Substitutions in a nanobody designed against a bacterial dehydratase

The target was a putative pterin-4-alpha-carbinolamine dehydratase from bacteria, or possibly one domain of it.

Target sequence: MSNTPEGWQQRDNALHREFDFADFSAAFAFMTRVAMLAERHGHHPDWSNSWNRVRISLCSHDAGGVVTQRDIDLAHDISALLDAAS

Starting nanobody, numbered sequentially along the chain like the target: QVQLQESGGGLEQPGGSLRLSCATSGVPVSSLDHGWYRQAPGKQRELVATFTSRGRTYYADFVEGRFTISRDNAKNTVYLQMNGLRPEDTAVYYCHAYRNRYGAPRGSDYWGQGTQVTVSS

The predicted pose of the binder on its target:
């Protein structure tokens, strides 16, 4: 039984997660890695950053504003960046 | 050209079962990622389940183990087996497919016209 990717919340037809880092440099490094993943996937997040916090929302606008497998796959790979960093 | 045709909807009683079919034409079903979505009156279309080209599945939390998505390559068809139906499952169910084209910046989304599922109270 597969559910919403661990650490993500599904609401308003999107997957959401917030990330907190030690400082801006760490947050920006994470965003850079997410950007590379997004480009490899051909699928890109709606996101914002404020100092050490990164907010990511995943939704497939080209599919009419719903969560698709593309959002689920990207969410998993984004989360995997945190596991590798540990 | 990829085309999707849903069938199998109908009227059912609570606790009943239905099997939805999504026949795919134009390409092998195994080359696509598929999904089932539903839209109840006054609500947004929402994901029910996915079946990737490589055979991985995902189910929305509200499914609670009641539905199963599957694929039959010989019939070029994806199914949604719906058991334990509830009145809140009443909706139009849409088949979705995504064709990823390597060498291009984006793939393509395809939608069927939908099949009505009604679960009487």
């Amino acid at each position: 039984m597969s559910n919403t990717p661990e650490g993500w919340q599904q609401r308003d037809n999107a997957l959401h997660r917030e990330f907190d880092f030690a400082d801006f440099s760490a947050a920006f490094a994470f965003m850079t890695r997410v950007a590379m993943l997004a480009e490899r996937h051909g699928h890109h997040p709606d996101w914002s950053n404020s100092w050490n916090r990164v907010r990511i929302s995943l939704c497939s606008h080209d599919a009419g504003g719903v969560v698709t497998q593309r959002d689920i796959d990207l969410a998993h790979d984004i989360s995997a960046l945190l596991d590798a960093a540990s | 050209q990829v085309q999707l045709q849903e069938s199998g909807g109908g009227l059912e009683q609570p606790g009943g079962s239905l099997r939805l079919s999504c026949a795919t034409s134009g390409v092998p079903v195994s080359s696509l990622d598929h999904g089932w979505y539903r839209q109840a009156p006054g609500k947004q279309r929402e994901l029910v389940a996915t079946f990737t080209s490589r055979g991985r599945t995902y189910y929305a939390d509200f499914v609670e183990g009641r539905f199963t998505i599957s694929r039959d390559n010989a019939k070029n068809t994806v199914y949604l087996q719906m058991n334990g139906l509830r009145p809140e499952d009443t909706a139009v169910y849409y088949c979705h497919a995504y064709r990823n084209r390597y060498g291009a910046p984006r793939g393509s989304d395809y939608w069927g016209q939908g099949t009505q599922v009604t679960v009487s109270s």

All structures and effects on binding described here were computed, and none has been tested experimentally.

The first design put arginine in place of the nanobody's Tyr59 in CDR2, with lysine in place of Asn100 and asparagine in place of Pro105 in CDR3. Tyr59 had formed a backbone hydrogen bond with the target's Ser2, Pro105 had grazed the target's Gly42, and Asn100 had no lasting contact. The combination was predicted to be advantageous and became the working design. Arg59 kept the backbone bond and also rested against the target's Met1, while neither new CDR3 residue engaged the target. The added contact may have helped, but no single substitution could be credited.

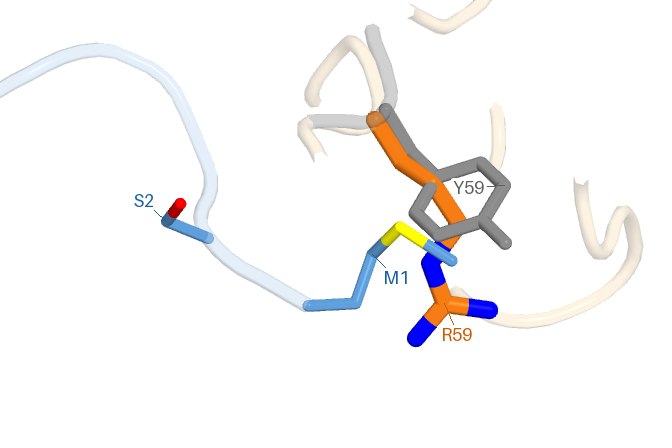
Arginine in place of Tyr59 beside the target's Met1 and Ser2, with the old side chain gray, the new one orange and target residues blue. Each close-up shows one of several predicted models, with close polar atoms joined by dashes; the description keeps to bonds found in a majority of the models.

Next came glutamine in place of Thr52, tyrosine in place of Arg56 and arginine in place of Tyr58, all in CDR2. On the target, Thr52 had lain against Gln69, Arg56 had formed a salt bridge with Asp73, and Tyr58 had touched Asn3 and Ile72. This design was computed to be strongly unfavorable. It had no reliable placement on the target, so its contacts could not be read. Reshaping three nearby side chains may have spoiled the fit to the target's helix.

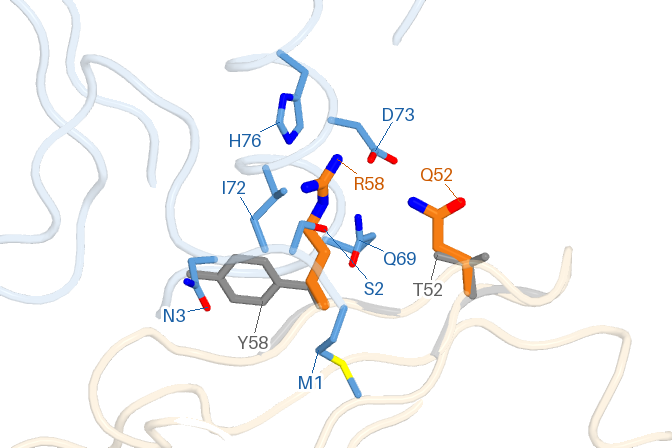
Arginine in place of Tyr58 and glutamine in place of Thr52, overlaid on the working design's pose near the target's Asn3, Gln69 and Ile72.

Another design carried lysine in place of Arg56, tyrosine in place of Arg59 and proline in place of Tyr102. Arg56 had paired with the target's Asp73, Arg59 had met its Met1 and Ser2, and Tyr102 in CDR3 had no regular partner. These substitutions were predicted to be tolerated, with no clear gain, and were not kept. Tyr59 reproduced both of arginine's contacts, and Pro102 stayed clear of the target. Lys56 lost the salt bridge and the nanobody's Thr50 stopped packing against the target's Gln69, suggesting that neither contact was essential.

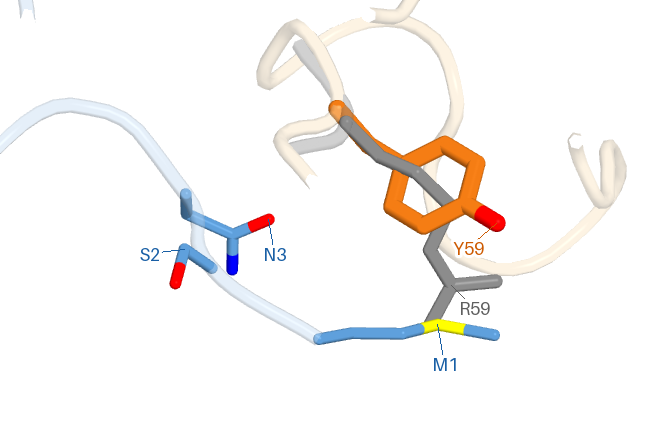
Tyrosine in place of Arg59, with the target's Met1, Ser2 and Asn3.

Leucine in place of Ser31 was then paired with serine in place of Thr52. Ser31, in CDR1, had made no persistent contact, whereas Thr52 had leaned on the target's Gln69. The pair was computed to be favorable and was carried forward. Leu31 also stayed off the target, and Ser52 still met Gln69. The nanobody's Asp33 now packed against that glutamine, while Thr50 ceased to. Removing threonine's methyl group perhaps let Gln69 settle differently, although an indirect effect of the leucine was also possible.

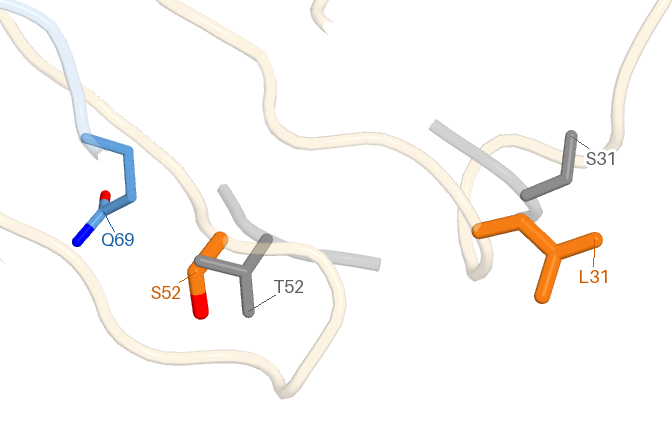
Serine in place of Thr52 and leucine in place of Ser31, with the target's Gln69.

The following design had serine in place of Asp33, threonine in place of Ser52 and lysine in place of Thr57. Asp33 and Ser52 had both touched the target's Gln69, with Asp33 also close to the like charge of its Asp73, and Thr57 had rested on its Met1. The prediction was that this set would be severely damaging. No dependable pose emerged. Any relief of charge repulsion was apparently outweighed, and since threonine had worked at 52 before, suspicion fell mainly on the other two positions.

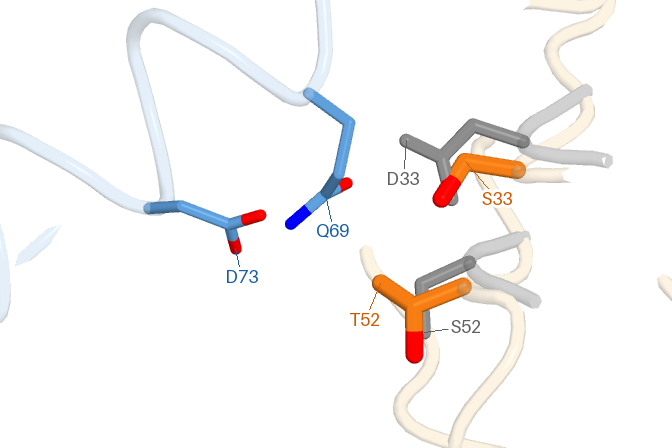
Threonine in place of Ser52 and serine in place of Asp33, near the target's Gln69 and Asp73.

Serine in place of Asp33 and lysine in place of Thr57 were also combined with glycine in place of Asp109. The first two positions had touched the target's Gln69 and Met1, while Asp109 in CDR3 had packed against its Ala63 and formed a salt bridge with its Arg70. This too was computed to be highly unfavorable. Ser33 and Lys57 kept their partners, and Lys57 added a backbone bond to the target's Ser2, but Gly109 held nothing. The nanobody's Arg106 and Trp111 lost packing against the target's Asp62 and Val66, respectively, though a few contacts formed elsewhere. Losing the charge pair plausibly loosened this side of the interface, but its share of the harm was not isolated.

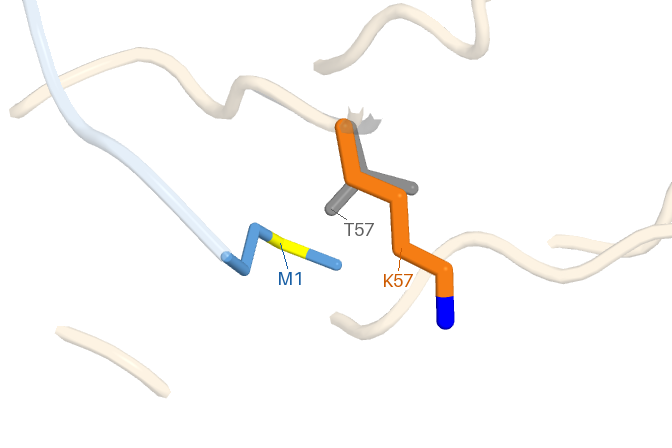
Lysine in place of Thr57, beside the target's Met1.

One design made a single substitution, glycine in place of Tyr58. In the working design, this tyrosine had packed against the target's Ser2, Ile72 and His76 and hydrogen-bonded to His76. Its removal was predicted to be advantageous, and the glycine joined the working design. Gly58 only brushed the target's Met1 and Asn3, but its neighbors changed partners. The nanobody's Leu47 now packed against Asn3, Thr50 moved its hydrogen bond from Gln69 to Asn3, and the backbone of Arg59 bonded to Met1 instead of Ser2. A bond from the nanobody's Asp61 to the target's Thr4 was lost. The ring had probably occupied room that the target's N-terminal tail could use to lie along CDR2, so even a side chain with several contacts may be in the way.

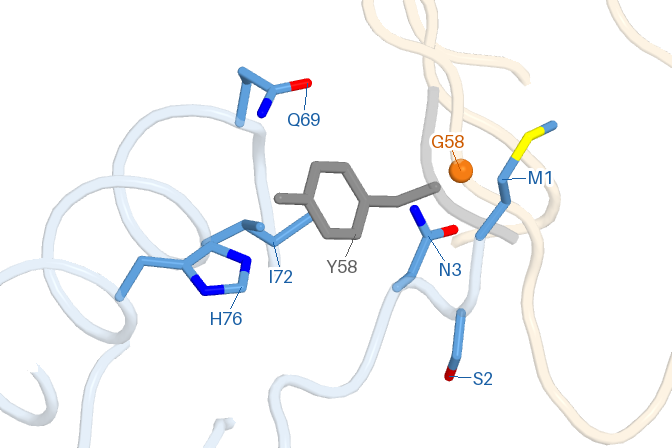
Glycine in place of Tyr58, among the target's Met1, Ser2, Asn3, Gln69, Ile72 and His76.

Serine in place of Asp33, the CDR1 residue lying against the target's Gln69, was then tried alone. It was predicted to be very damaging. Ser33 still touched Gln69 and the nanobody's Tyr98 gained contact with it, while the backbone of the nanobody's Ala60 lost a hydrogen bond to the target's Asn3. These modest shifts did not explain so large a penalty. They did not need to for one lesson to follow: this substitution could have accounted for much of the harm in the earlier combinations containing it.

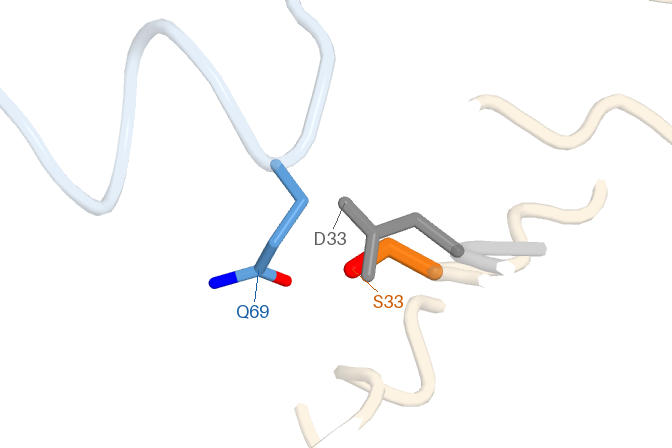
Serine in place of Asp33, next to the target's Gln69.

Tyrosine in place of Arg59 was also examined by itself. The arginine had been hydrogen-bonding through its backbone to the target's Met1 and Asn3. The substitution was computed to be neutral, and the working design kept arginine. Tyr59 made all the same bonds, as might be expected where the main chain does the work.

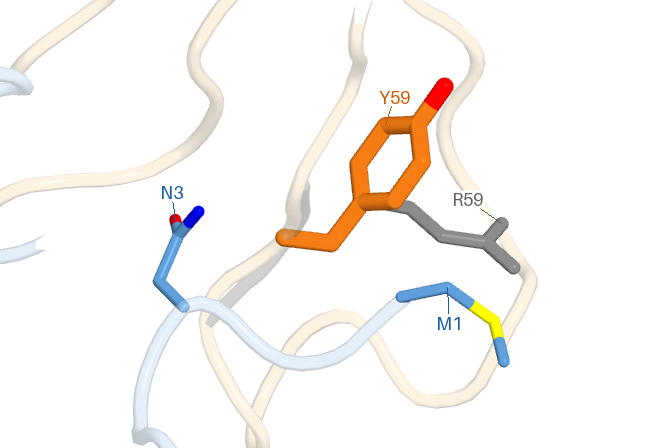
Tyrosine in place of Arg59, alongside the target's Met1 and Asn3.

A further design introduced glutamate in place of Asp33, glycine in place of Ser52 and tryptophan in place of Tyr98. The first two had flanked the target's Gln69, and Tyr98 in CDR3 had lain against its Arg70. Together they were computed to be strongly unfavorable. Trp98 stayed against Arg70 and the nanobody's Thr50 gained a hydrogen bond to Gln69, but Gly52 lost contact. Glu33 still touched Gln69 while coming close to the target's Asp73, which lost its salt bridge with the nanobody's Arg56. Repulsion from the longer acid and the gap at 52 may both have contributed.

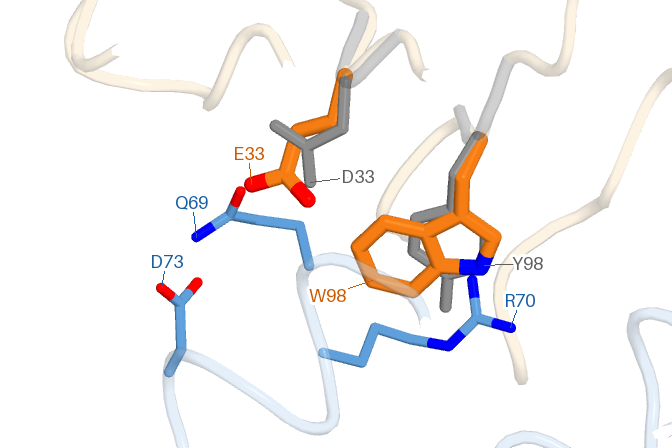
Glutamate in place of Asp33 and tryptophan in place of Tyr98, with the target's Gln69, Arg70 and Asp73.

Then came isoleucine in place of Thr50, the CDR2 residue hydrogen-bonded to the target's Asn3. This was predicted to be damaging, though less so than the earlier losses. Ile50 packed against the target's Thr68 and Gln69, but it had no hydroxyl to offer Asn3, and the backbones of the nanobody's Arg59 and Ala60 each lost a bond to that asparagine. The added nonpolar surface apparently could not repay the disturbed polar network.

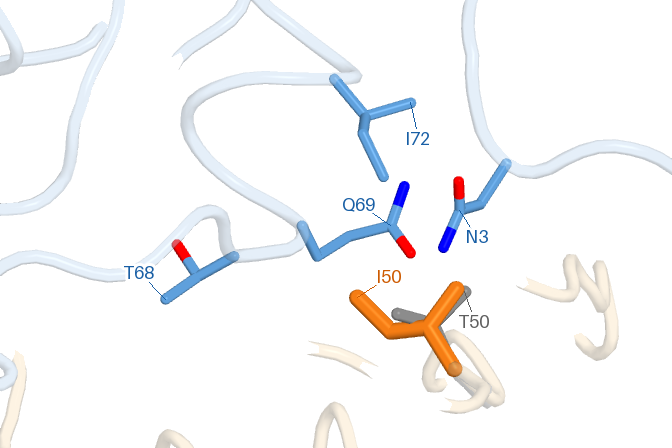
Isoleucine in place of Thr50, near the target's Asn3, Thr68, Gln69 and Ile72.

Lysine in place of Arg56 and tyrosine in place of Arg59 returned as a pair. Arg56 had bridged to the target's Asp73, and the backbone of Arg59 had bonded to its Met1 and Asn3. The pair was predicted to be tolerated and left the working design unchanged. Tyr59 preserved the backbone bonds, the nanobody's Gly58 added one to Asn3, and Lys56 again failed to hold Asp73. The salt bridge thus seemed dispensable, at least with lysine retaining a positive charge there.

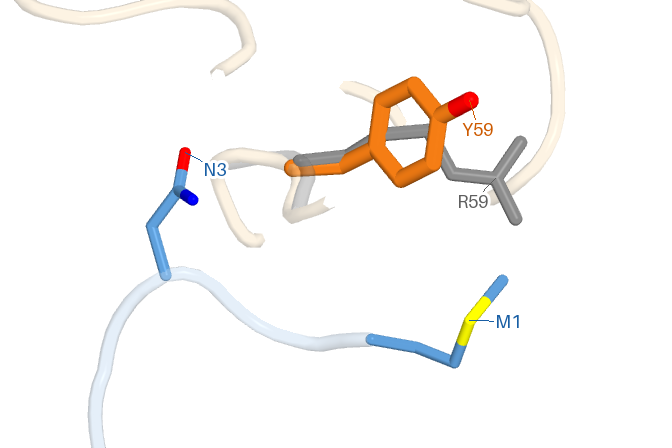
Tyrosine in place of Arg59 in the design with Lys56, beside the target's Met1 and Asn3.

The next design placed histidine in place of Thr50, tryptophan in place of Ser52 and lysine in place of Tyr98. The old residues had contacted the target's Asn3, Gln69 and Arg70, respectively. The computed effect was highly unfavorable, and the nanobody could not be positioned with any certainty. Two rings replacing small side chains may have crowded the interface, and lysine would have brought a positive charge toward Arg70.

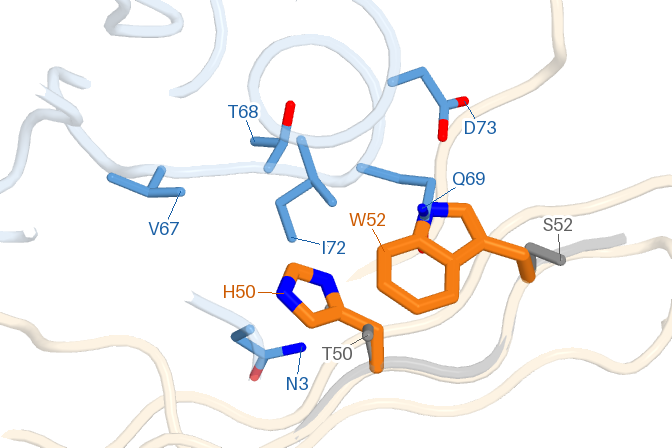
Tryptophan in place of Ser52 and histidine in place of Thr50, overlaid on the working design's pose near the target's Asn3, Gln69 and Ile72.

Serine in place of Asp33 was combined with tryptophan in place of Tyr98, altering residues that had rested on the target's Gln69 and Arg70. The design was predicted to be severely damaging. Trp98 remained on Arg70, but Ser33 hardly reached Gln69. The nanobody's Arg56 and Arg106 lost their salt bridges with the target's Asp73 and Asp62, and its Ala60 lost the bond to Asn3. Because Ser33 alone had been so costly, this said little about tryptophan.

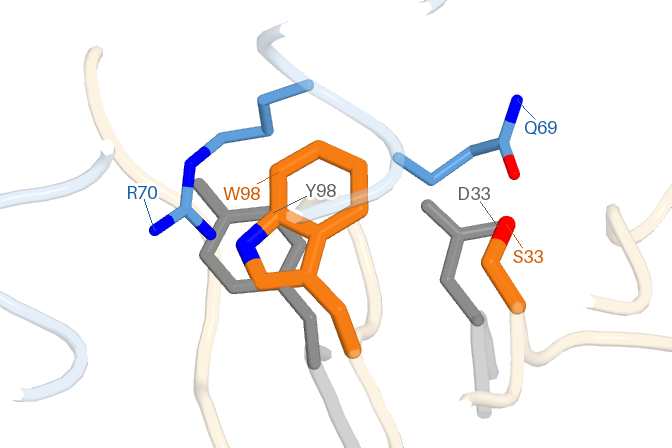
Tryptophan in place of Tyr98 and serine in place of Asp33, with the target's Gln69 and Arg70.

Tyrosine in place of Thr50 offered a different hydroxyl where threonine's had bonded to the target's Asn3. This lone substitution was computed to be strongly unfavorable. The modeling found no convincing arrangement of the complex. Tyrosine carries its hydroxyl at the far end of a rigid ring, which was probably too large for the space between the target's tail and helix.

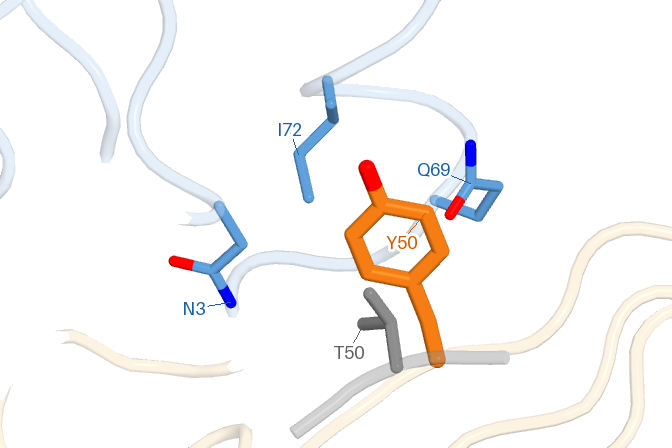
Tyrosine in place of Thr50, with the target's Asn3, Gln69 and Ile72.

Another combination used glutamate in place of Asp33, aspartate in place of Gly58 and leucine in place of Asp109. On the target, Asp33 had touched Gln69, Gly58 had skimmed Met1 and Asn3, and Asp109 had met Ala63 and paired with Arg70. It was predicted to be very damaging, with no trustworthy pose. Leucine could not supply the salt bridge, and aspartate may have intruded on the tail, but the three effects could not be separated.

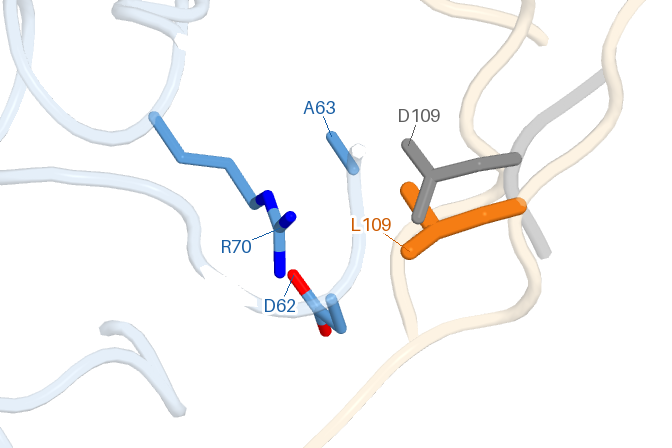
Leucine in place of Asp109, near the target's Asp62, Ala63 and Arg70.

Valine in place of Ser52 came with lysine in place of Arg56 and leucine in place of Arg59. These positions had engaged the target's Gln69, its Asp73, and its Met1 and Asn3, respectively. The set was computed to be highly unfavorable. Val52 still touched Gln69, but the nanobody's Asp33 no longer did. Lys56 lacked the salt bridge, and Leu59 kept the backbone pairing but lost one additional bond to Asn3. Since Lys56 had been tolerated before, valine or leucine was the likelier cause, with valine perhaps unsuited to the polar surroundings of Gln69.

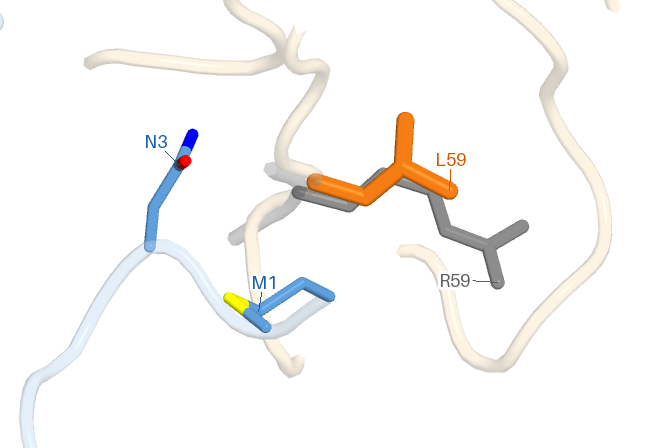
Leucine in place of Arg59, beside the target's Met1 and Asn3.

A design with lysine in place of Thr50, glycine in place of Arg56 and valine in place of Gly58 again altered CDR2. Thr50 had bonded to the target's Asn3, Arg56 had paired with its Asp73, and Gly58 had lightly touched its tail. The substitutions were predicted to be severely damaging, and no well-defined complex resulted. Added bulk at 50 and 58 may have shut out the tail, though the loss of charge at 56 could also have mattered.

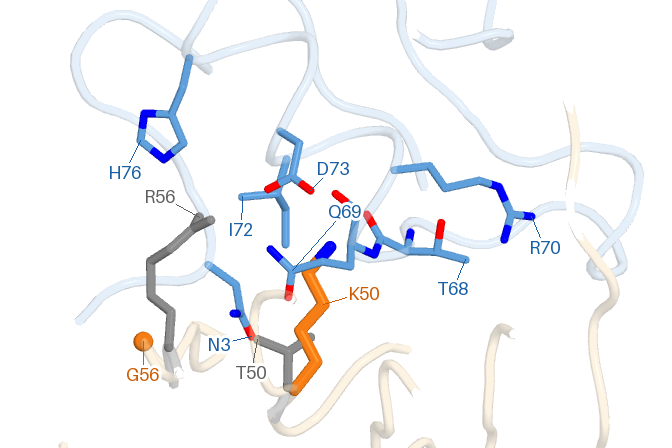
Lysine in place of Thr50 and glycine in place of Arg56, overlaid on the working design's pose near the target's Asn3, Gln69 and Asp73.

The best design overall was therefore the one reached with glycine in place of Tyr58, which also carried Leu31, Ser52, Arg59, Lys100 and Asn105. It was computed to be far more favorable than the starting nanobody, with a confidently modeled interface.

Its sequence: QVQLQESGGGLEQPGGSLRLSCATSGVPVSLLDHGWYRQAPGKQRELVATFSSRGRTGRADFVEGRFTISRDNAKNTVYLQMNGLRPEDTAVYYCHAYRKRYGANRGSDYWGQGTQVTVSS

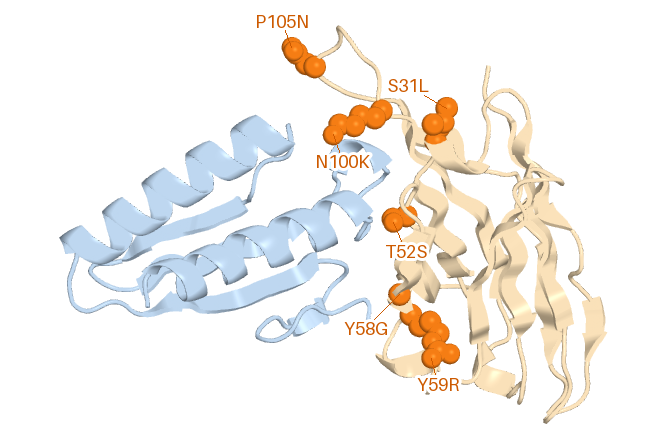
The whole final complex, with the target pale blue, the nanobody pale orange and side chains differing from the start as orange spheres.

Against this target, the predictions favored a binder that left room for the N-terminal tail. That meant glycine at nanobody position 58 and a small, hydrogen-bonding threonine at 50 facing the target's Asn3. Position 59 worked through its backbone and accepted arginine or tyrosine. Around the target's Gln69, the predictions favored aspartate at 33 and a small hydroxyl-bearing residue at 52, with serine in the best design. Arg56 paired with the target's Asp73, although lysine was tolerated.

The remaining contacts were less thoroughly tested. In CDR3, the best model had the aromatic Tyr98 and acidic Asp109 against the target's Arg70, the basic Arg106 against its Asp62, and His96 against its Thr68. The framework's Tyr37, Leu47 and Trp111 covered the target's Val66 and Val67. The predictions argued most directly against larger side chains at 50, a tyrosine ring at 58 and serine at 33, and, on evidence from combinations only, against giving up the acid at 109 or the hydroxyl at 52.